# Nanobody replacements against a Micromonospora anti-sigma factor antagonist

The target is an anti-sigma factor antagonist from Micromonospora: MIPIPTWQHHVRVEHDRSVLTLSGEIDVNAAARLLDLLTATINTAELVEVDVHAVEFIDSTVISALITARNTATAVGRRLVLVNATGRVRRILQITGVLDSLLPGSS

The starting nanobody, numbered sequentially along its chain: EVQLLESGGGEVQPGGSLRLSCAASGSTFGIIMSSWYRQAPGKQREWVSTIMSSGFTLYAESVKGRFTISRDNAKNTLYLQMSSLRAEDTAVYYCARIRRFGPLPPRLTYYWGQGTLVTVKP

Modelled complex:
């Protein structure tokens, strides 16, 4: 039996930025799809905001995908940032030591 | 190991239509998305559209409603159907394919074609 998807995404492409909104529980089973989606979104605008306010869970493979996407954006002169990280997601990012590298404010 | 060849460019009147093709040779294993880019003389290369292996499509705002990206997996060919063409669409159009190699952390490889010229007459 194929399980019901545990997470969803939505992409809004604007002229000067794109907003990728994620929701639900995102784990190792979704990490490759998430990376592909992040990579595609980097092509759409100079700034990609990944909105995680509705994300309930992430693990280390998802964090690795986010870092990979951030580095990919930087390599082509673009920006990818996480917005609205709170609660459990924020704590996981802090414990892993990557929060500052993913938040807005790097020039 | 993936080679891309664009075709279908040419001269067209404003309001006209063209279909660009991008034939790929070599293995398509691990291709996660395919894209069209364009570059007008004196300008930076600009993203136009992407189709992901899932079928999900994305378009630059300037081409939404006028351009349609599609693919034929049996022919290993990517298409860009362009309609309602305008002078600002004049550019060399490039296709690109992105291969992901391995699981996380993945290595991404970009393959580019040589381009096909589209000229929309003033």
């Amino acid at each position: 039996m194929i399980p019901i998807p545990t997470w969803q995404h939505h992409v809004r492409v604007e002229h000067d930025r794109s907003v990728l909104t994620l929701s639900g529980e995102i784990d190792v089973n979704a990490a490759a799809r998430l990376l592909d989606l992040l990579t595609a979104t980097i092509n759409t605008a100079e700034l990609v905001e990944v909105d995680v306010h509705a994300v309930e869970f992430i693990d280390s493979t998802v964090i690795s995908a986010l870092i990979t996407a951030r580095n990919t954006a930087t390599a082509v002169g673009r920006r990818l940032v996480l917005v609205n990280a709170t609660g459990r997601v924020r704590r996981i990012l802090q414990i892993t030591g990557v929060l500052d590298s993913l938040l807005p404010g790097s020039s | 190991e993936v080679q891309l060849l664009e075709s279908g460019g040419g001269e067209v009147q404003p309001g006209g239509s063209l279909r660009l093709s991008c034939a790929a040779s070599g293995s398509t294993f691990g291709i996660i998305m395919s894209s069209w880019y364009r570059q007008a003389p004196g300008k930076q290369r600009e993203w136009v559209s992407t189709i992901m292996s899932s079928g999900f499509t994305l378009y630059a705002e300037s081409v939404k409603g006028r351009f349609t990206i599609s693919r034929d997996n049996a022919k290993n060919t990517l298409y860009l159907q362009m309609s309602s063409l305008r002078a600002e669409d004049t550019a060399v159009y490039y296709c690109a394919r992105i291969r992901r190699f391995g699981p996380l952390p993945p290595r991404l490889t970009y393959y580019w074609g040589q381009g096909t010229l589209v000229t929309v007459k003033p």

All structures and binding effects here are computed predictions, not measurements.

## Trial 1

Problem: Neither Arg99 nor Tyr110, in the binder's CDR3, holds a steady contact with the target. What does p.Arg99Asp/p.Tyr110Leu do?

Solution: Predicted binding is improved, and this variant becomes the baseline. Asp99 makes no lasting contact, and Leu110 grazes target Arg78. The pose shifts, with binder Tyr37 settling against target Asn43 and binder Gln44 packing and hydrogen bonding with target His15. These framework contacts may explain the gain, which cannot be assigned to either replacement alone.

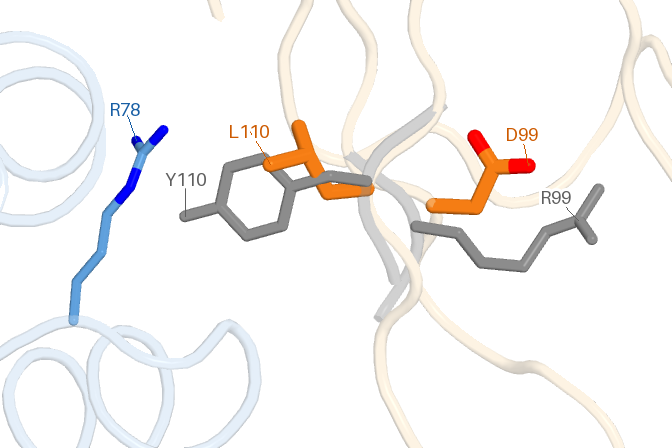
p.Arg99Asp/p.Tyr110Leu near target Arg78, with the old binder overlaid on the new pose, old side chains gray, new ones orange and target residues blue. The close-ups each come from a single predicted structure, whose polar contacts are dashed; the description keeps to bonds found in a majority of the models.

## Trial 2

Problem: Binder Ser35 in CDR1 hydrogen bonds to target Asn43, while Phe56 in CDR2 rests on target Asp36, Leu37 and Ala40. How does p.Ser35Tyr/p.Phe56Ser fare?

Solution: The calculation strongly disfavors it, and no reliable pose emerges. Tyrosine may crowd Asn43, and serine lacks the ring that covered the target helix.

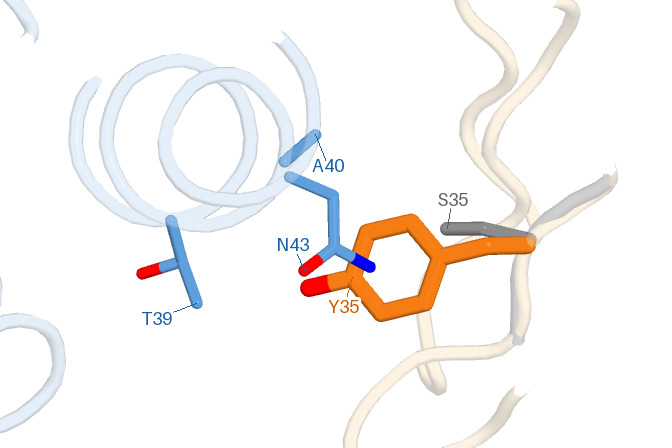
p.Ser35Tyr placed on the baseline pose, beside target Thr39, Ala40 and Asn43.

## Trial 3

Problem: Met52 in the binder's CDR2 lies across the target helix at Asp36, Thr39 and Ala40. What follows from p.Met52Val?

Solution: Predicted binding is greatly improved, and Val52 joins the baseline. It keeps Thr39 and Ala40 but releases Asp36. A compact, beta-branched side chain probably fits this close approach better than long, flexible methionine.

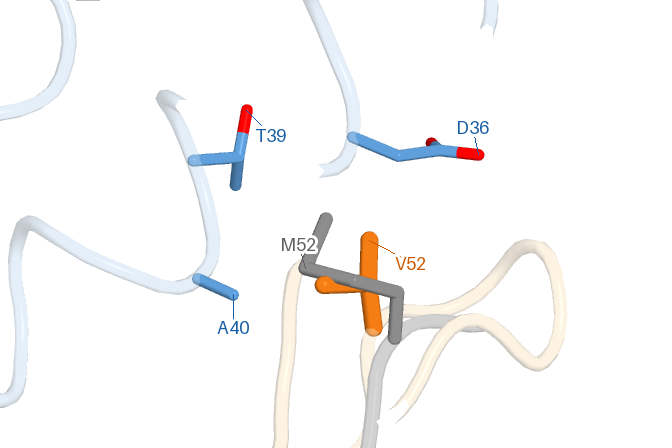
p.Met52Val with target Asp36, Thr39 and Ala40.

## Trial 4

Problem: In the binder's CDR1, Gly30 has no stable target partner, and Met33 touches target Thr39, Ile42 and Asn43. What is the effect of p.Gly30Asp/p.Met33Tyr?

Solution: The pair is far inferior by the score. Asp30 remains unengaged. Tyr33 keeps Thr39 and hydrogen bonds to Asn43 but loses Ile42, and binder Tyr37 stops packing against Asn43. The ring may be too bulky, though losing glycine's flexibility could also matter.

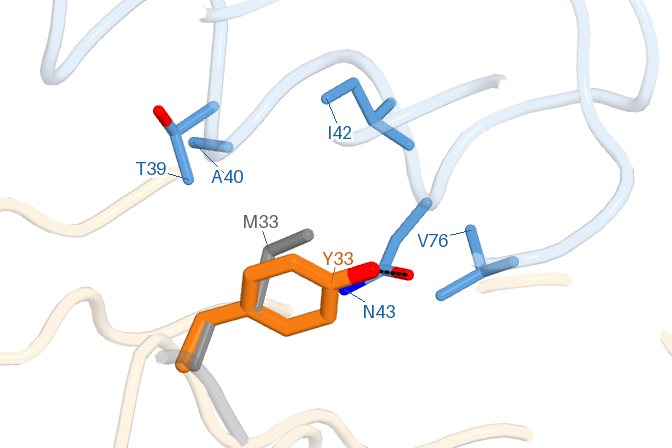
p.Met33Tyr among target Thr39, Ile42 and Asn43.

## Trial 5

Problem: Binder Met33 contacts target Thr39, Ile42 and Asn43, and binder Val52 meets target Thr39 and Ala40. How does p.Met33Leu/p.Val52Thr compare?

Solution: Predicted binding is sharply reduced. Leu33 loses Ile42, while Thr52 trades Thr39 for a hydrogen bond to target Asp36. Binder Leu58 and Leu110 reach target Thr41 and Val76, respectively, but binder Gln44 no longer packs against target His15. The lost packing may outweigh these gains.

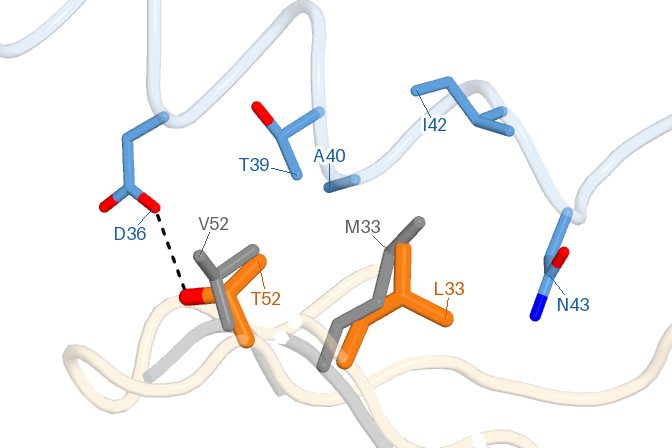
p.Met33Leu/p.Val52Thr with target Asp36, Thr39, Ala40, Ile42 and Asn43.

## Trial 6

Problem: Binder Ser54 in CDR2 hydrogen bonds to target Asp36, and Leu108 in CDR3 leans on target Thr72 and Ala75. What happens with p.Ser54Gln/p.Leu108Val?

Solution: It is predicted to be highly deleterious. In a different pose, Gln54 touches Asp36 and forms a backbone hydrogen bond with it, while Val108 meets target Asn71. Lengthening one side chain and shortening the other may spoil the fit across both helices.

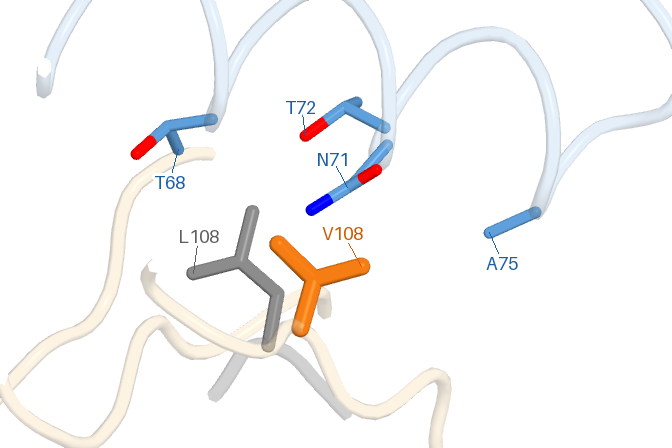
p.Leu108Val near target Asn71, Thr72 and Ala75, with the old binder overlaid on the new pose.

## Trial 7

Problem: Binder Ile32 in CDR1 brushes target Thr39, and binder Ser54 bonds to target Asp36. Where does p.Ile32Val/p.Ser54Ile rank?

Solution: By the score it is far inferior to the baseline, and its placement is uncertain. Isoleucine cannot supply serine's side-chain hydrogen bond, a plausible cause that this pair does not isolate.

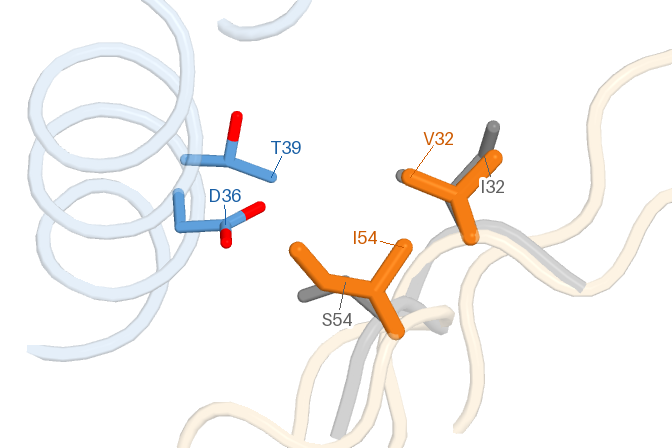
p.Ile32Val/p.Ser54Ile placed on the baseline pose, with target Asp36 and Thr39.

## Trial 8

Problem: Binder Ser54 has target Asp36 as its hydrogen-bond partner. What does p.Ser54Asp do alone?

Solution: Predicted binding is greatly reduced. The binder docks differently, with Asp54 against target Ile95. Repulsion between the two carboxylates may disfavor the original arrangement.

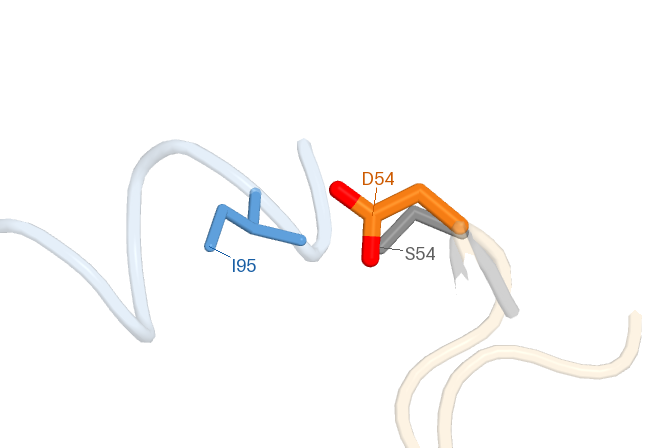
p.Ser54Asp by target Ile95, with the old binder overlaid on the new pose.

## Trial 9

Problem: Leu110 in the binder's CDR3 only skims target Arg78. What comes of p.Leu110Ile?

Solution: Predicted binding is essentially unchanged, so the baseline keeps leucine. Ile110 makes the same glancing contact, suggesting that branching matters little here.

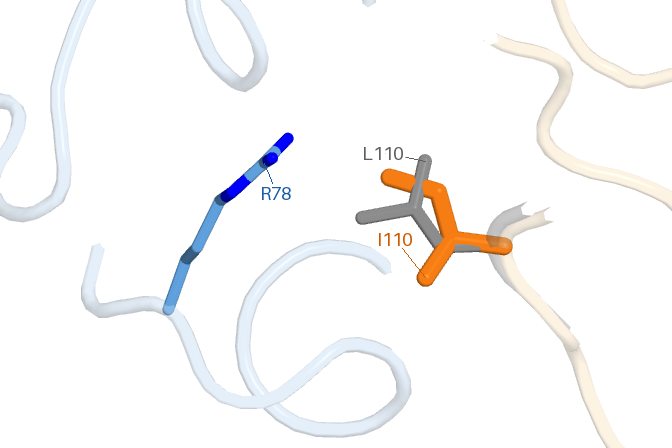
p.Leu110Ile beside target Arg78.

## Trial 10

Problem: In the binder's CDR2, Phe56 covers target Asp36, Leu37 and Ala40, and Leu58 also touches Ala40. How does p.Phe56Ile/p.Leu58Ile perform?

Solution: It is heavily disfavored by the calculation, which finds no dependable pose. Isoleucine probably cannot reproduce the ring's broad surface, although either replacement could contribute.

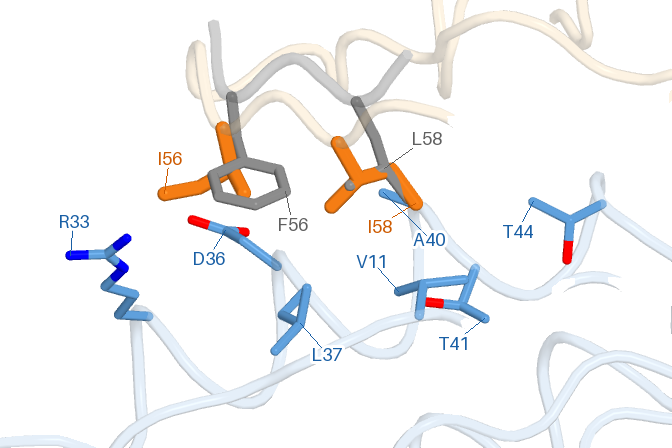
p.Phe56Ile/p.Leu58Ile with target residues including Asp36, Leu37, Ala40 and Thr41.

## Trial 11

Problem: Binder Ser54 offers a hydrogen bond to target Asp36. What is the result of p.Ser54Asn?

Solution: The replacement is predicted to be strongly deleterious. Asn54 lands against target Ile95 in another pose, as aspartate did. Since asparagine is neutral, charge alone cannot explain both results, and serine's small size and hydroxyl geometry probably matter.

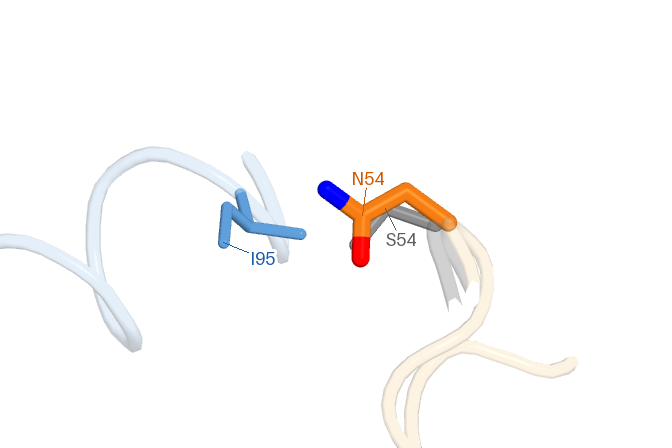
p.Ser54Asn by target Ile95, with the old binder overlaid on the new pose.

## Trial 12

Problem: Binder Val52 sits against target Thr39 and Ala40. What does p.Val52Leu change?

Solution: Predicted binding is much reduced. The pose shifts, Leu52 meets target Ile95, and binder Gln44 loses its hold on target His15. Like methionine, leucine may reach too far for the space beside the helix.

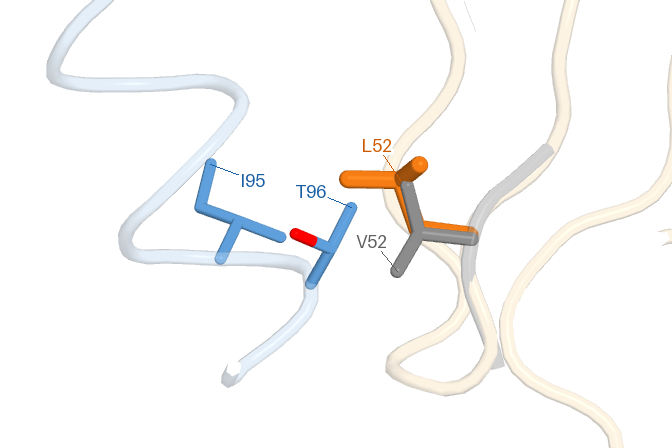
p.Val52Leu near target Ile95 and Thr96, with the old binder overlaid on the new pose.

## Trial 13

Problem: Binder Phe56 lies on target Asp36, Leu37 and Ala40, and binder Leu108 on target Thr72 and Ala75. What about p.Phe56Leu/p.Leu108Phe?

Solution: The swap is far inferior by the score and yields no trustworthy pose. It may remove useful aromatic packing at one helix, crowd the other, or both.

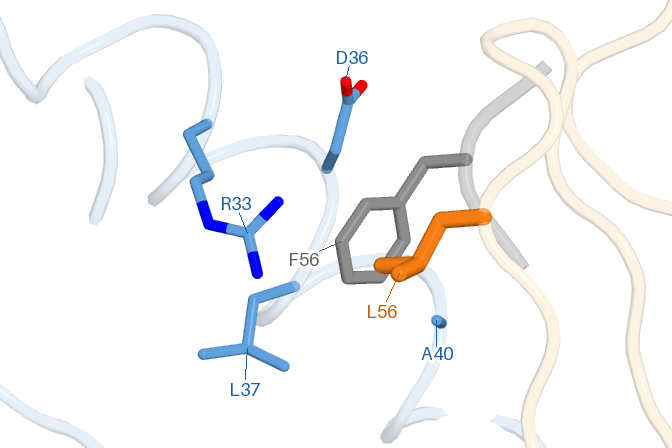
p.Phe56Leu with target Arg33, Asp36, Leu37 and Ala40.

## Trial 14

Problem: Binder Leu58 rests against target Ala40. How does p.Leu58Thr fare?

Solution: The calculation strongly disfavors it. The binder adopts a different pose in which Thr58 has no persistent target contact. Shorter and more polar, threonine probably cannot cover alanine's methyl group as leucine does.

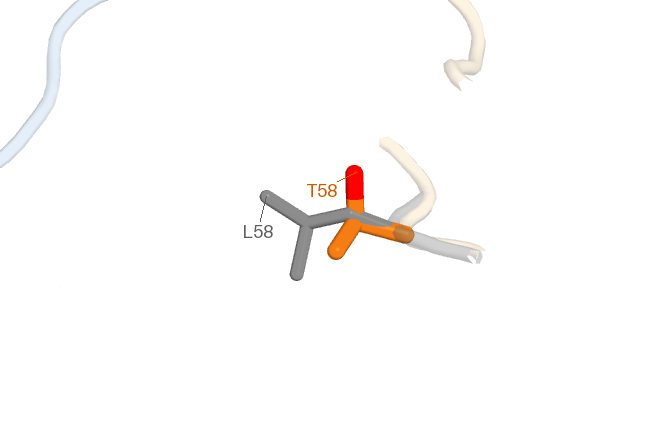
p.Leu58Thr with the old binder overlaid on the new pose and no target residue near enough to draw.

## Trial 15

Problem: Binder Met33 packs against target Thr39, Ile42 and Asn43. What is the effect of p.Met33Ser?

Solution: It is predicted to be beneficial, and Ser33 enters the baseline. Serine exchanges that packing for a hydrogen bond to Asn43. Binder Leu110 gains target Val76, while binder Tyr37 loses its packing against Asn43. Tyr33 also bonded to Asn43 in a disfavored pair, so the advantage may lie in bonding without bulk.

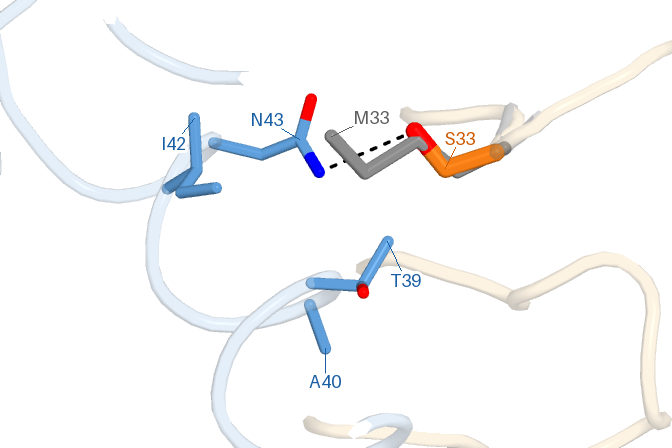
p.Met33Ser with target Thr39, Ala40, Ile42 and Asn43.

## Trial 16

Problem: Ile98 in the binder's CDR3 contacts target Val76. What follows from p.Ile98Val?

Solution: The change is predicted to be about neutral, and Ile98 stays. Valine still reaches Val76, which may be enough. Binder Ser35 loses its hydrogen bond to target Asn43, and the contacts do not explain why that costs so little.

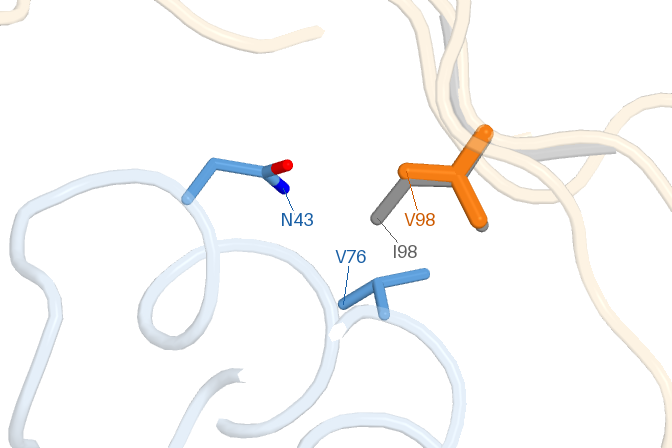
p.Ile98Val with target Asn43 and Val76.

## Trial 17

Problem: Binder Phe56 spans target Asp36, Leu37 and Ala40, sharing Ala40 with binder Leu58. How does p.Phe56His/p.Leu58Ile compare?

Solution: Predicted binding is reduced. His56 retains only Asp36, which binder Val52 now also touches, and Ile58 keeps Ala40. The more polar ring likely suits Leu37 and Ala40 less well, though its effect is not isolated.

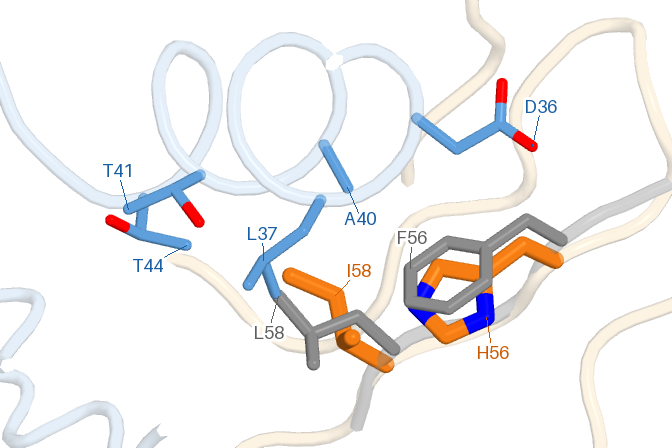
p.Phe56His/p.Leu58Ile with target Asp36, Leu37, Ala40, Thr41 and Thr44.

## Trial 18

Problem: Binder Val52 still touches target Thr39 and Ala40. What does p.Val52Leu do now that the baseline carries Ser33?

Solution: It is again far inferior by the score, this time without a convincing pose. A smaller residue at binder position 33 apparently does not make room for leucine.

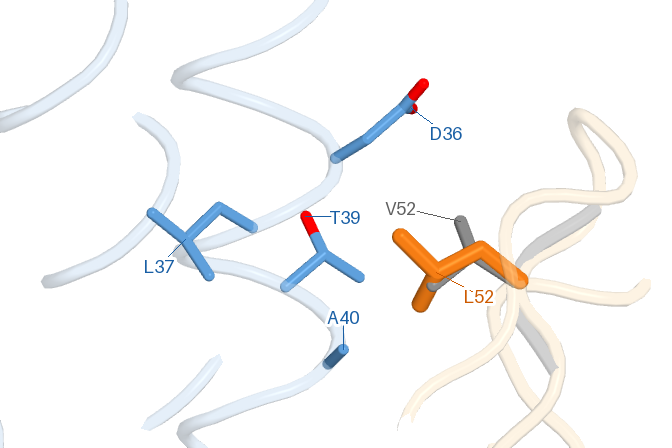
p.Val52Leu placed on the baseline pose, with target Asp36, Leu37, Thr39 and Ala40.

## What the target wants from a binder

The best design comes from trial 15 and carries p.Met33Ser/p.Met52Val/p.Arg99Asp/p.Tyr110Leu. Its predicted binding is greatly improved over the start, and its interface is modelled with confidence.

Its sequence: EVQLLESGGGEVQPGGSLRLSCAASGSTFGIISSSWYRQAPGKQREWVSTIVSSGFTLYAESVKGRFTISRDNAKNTLYLQMSSLRAEDTAVYYCARIDRFGPLPPRLTLYWGQGTLVTVKP

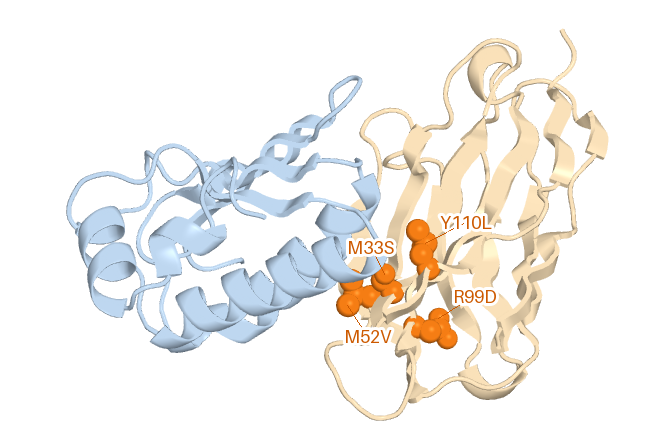
The final complex, with the target pale blue, the binder pale orange and side chains that differ from the start as orange spheres.

The predictions favor a close fit between CDR2 and the target helix running from Asp36 to Thr44. That means compact, nonpolar Val52 against target Thr39 and Ala40, small Ser54 bonding to target Asp36, and hydrophobic cover from Phe56 and Leu58 around target Ala40, with the ring also reaching target Leu37.

Around target Asn43, they favor small hydroxyl side chains at binder positions 33 and 35. The binder's Tyr37 bonds to the Asn43 backbone and to target Arg78, its Trp47 and Thr50 pack along the same helix, and its Gln44 holds target His15, though none of these four is varied. In CDR3, aliphatic Ile98, Leu108 and Leu110 cover the target's Thr72, Ala75 and Val76 patch, and similar side chains are tolerated at 98 and 110.

The calculations argue against longer side chains at binder position 52, larger or acidic ones at 54, and threonine at 58. Variants that remove Phe56, replace Leu108 or put tyrosine at 33 or 35 are also disfavored, although that evidence comes only from paired replacements.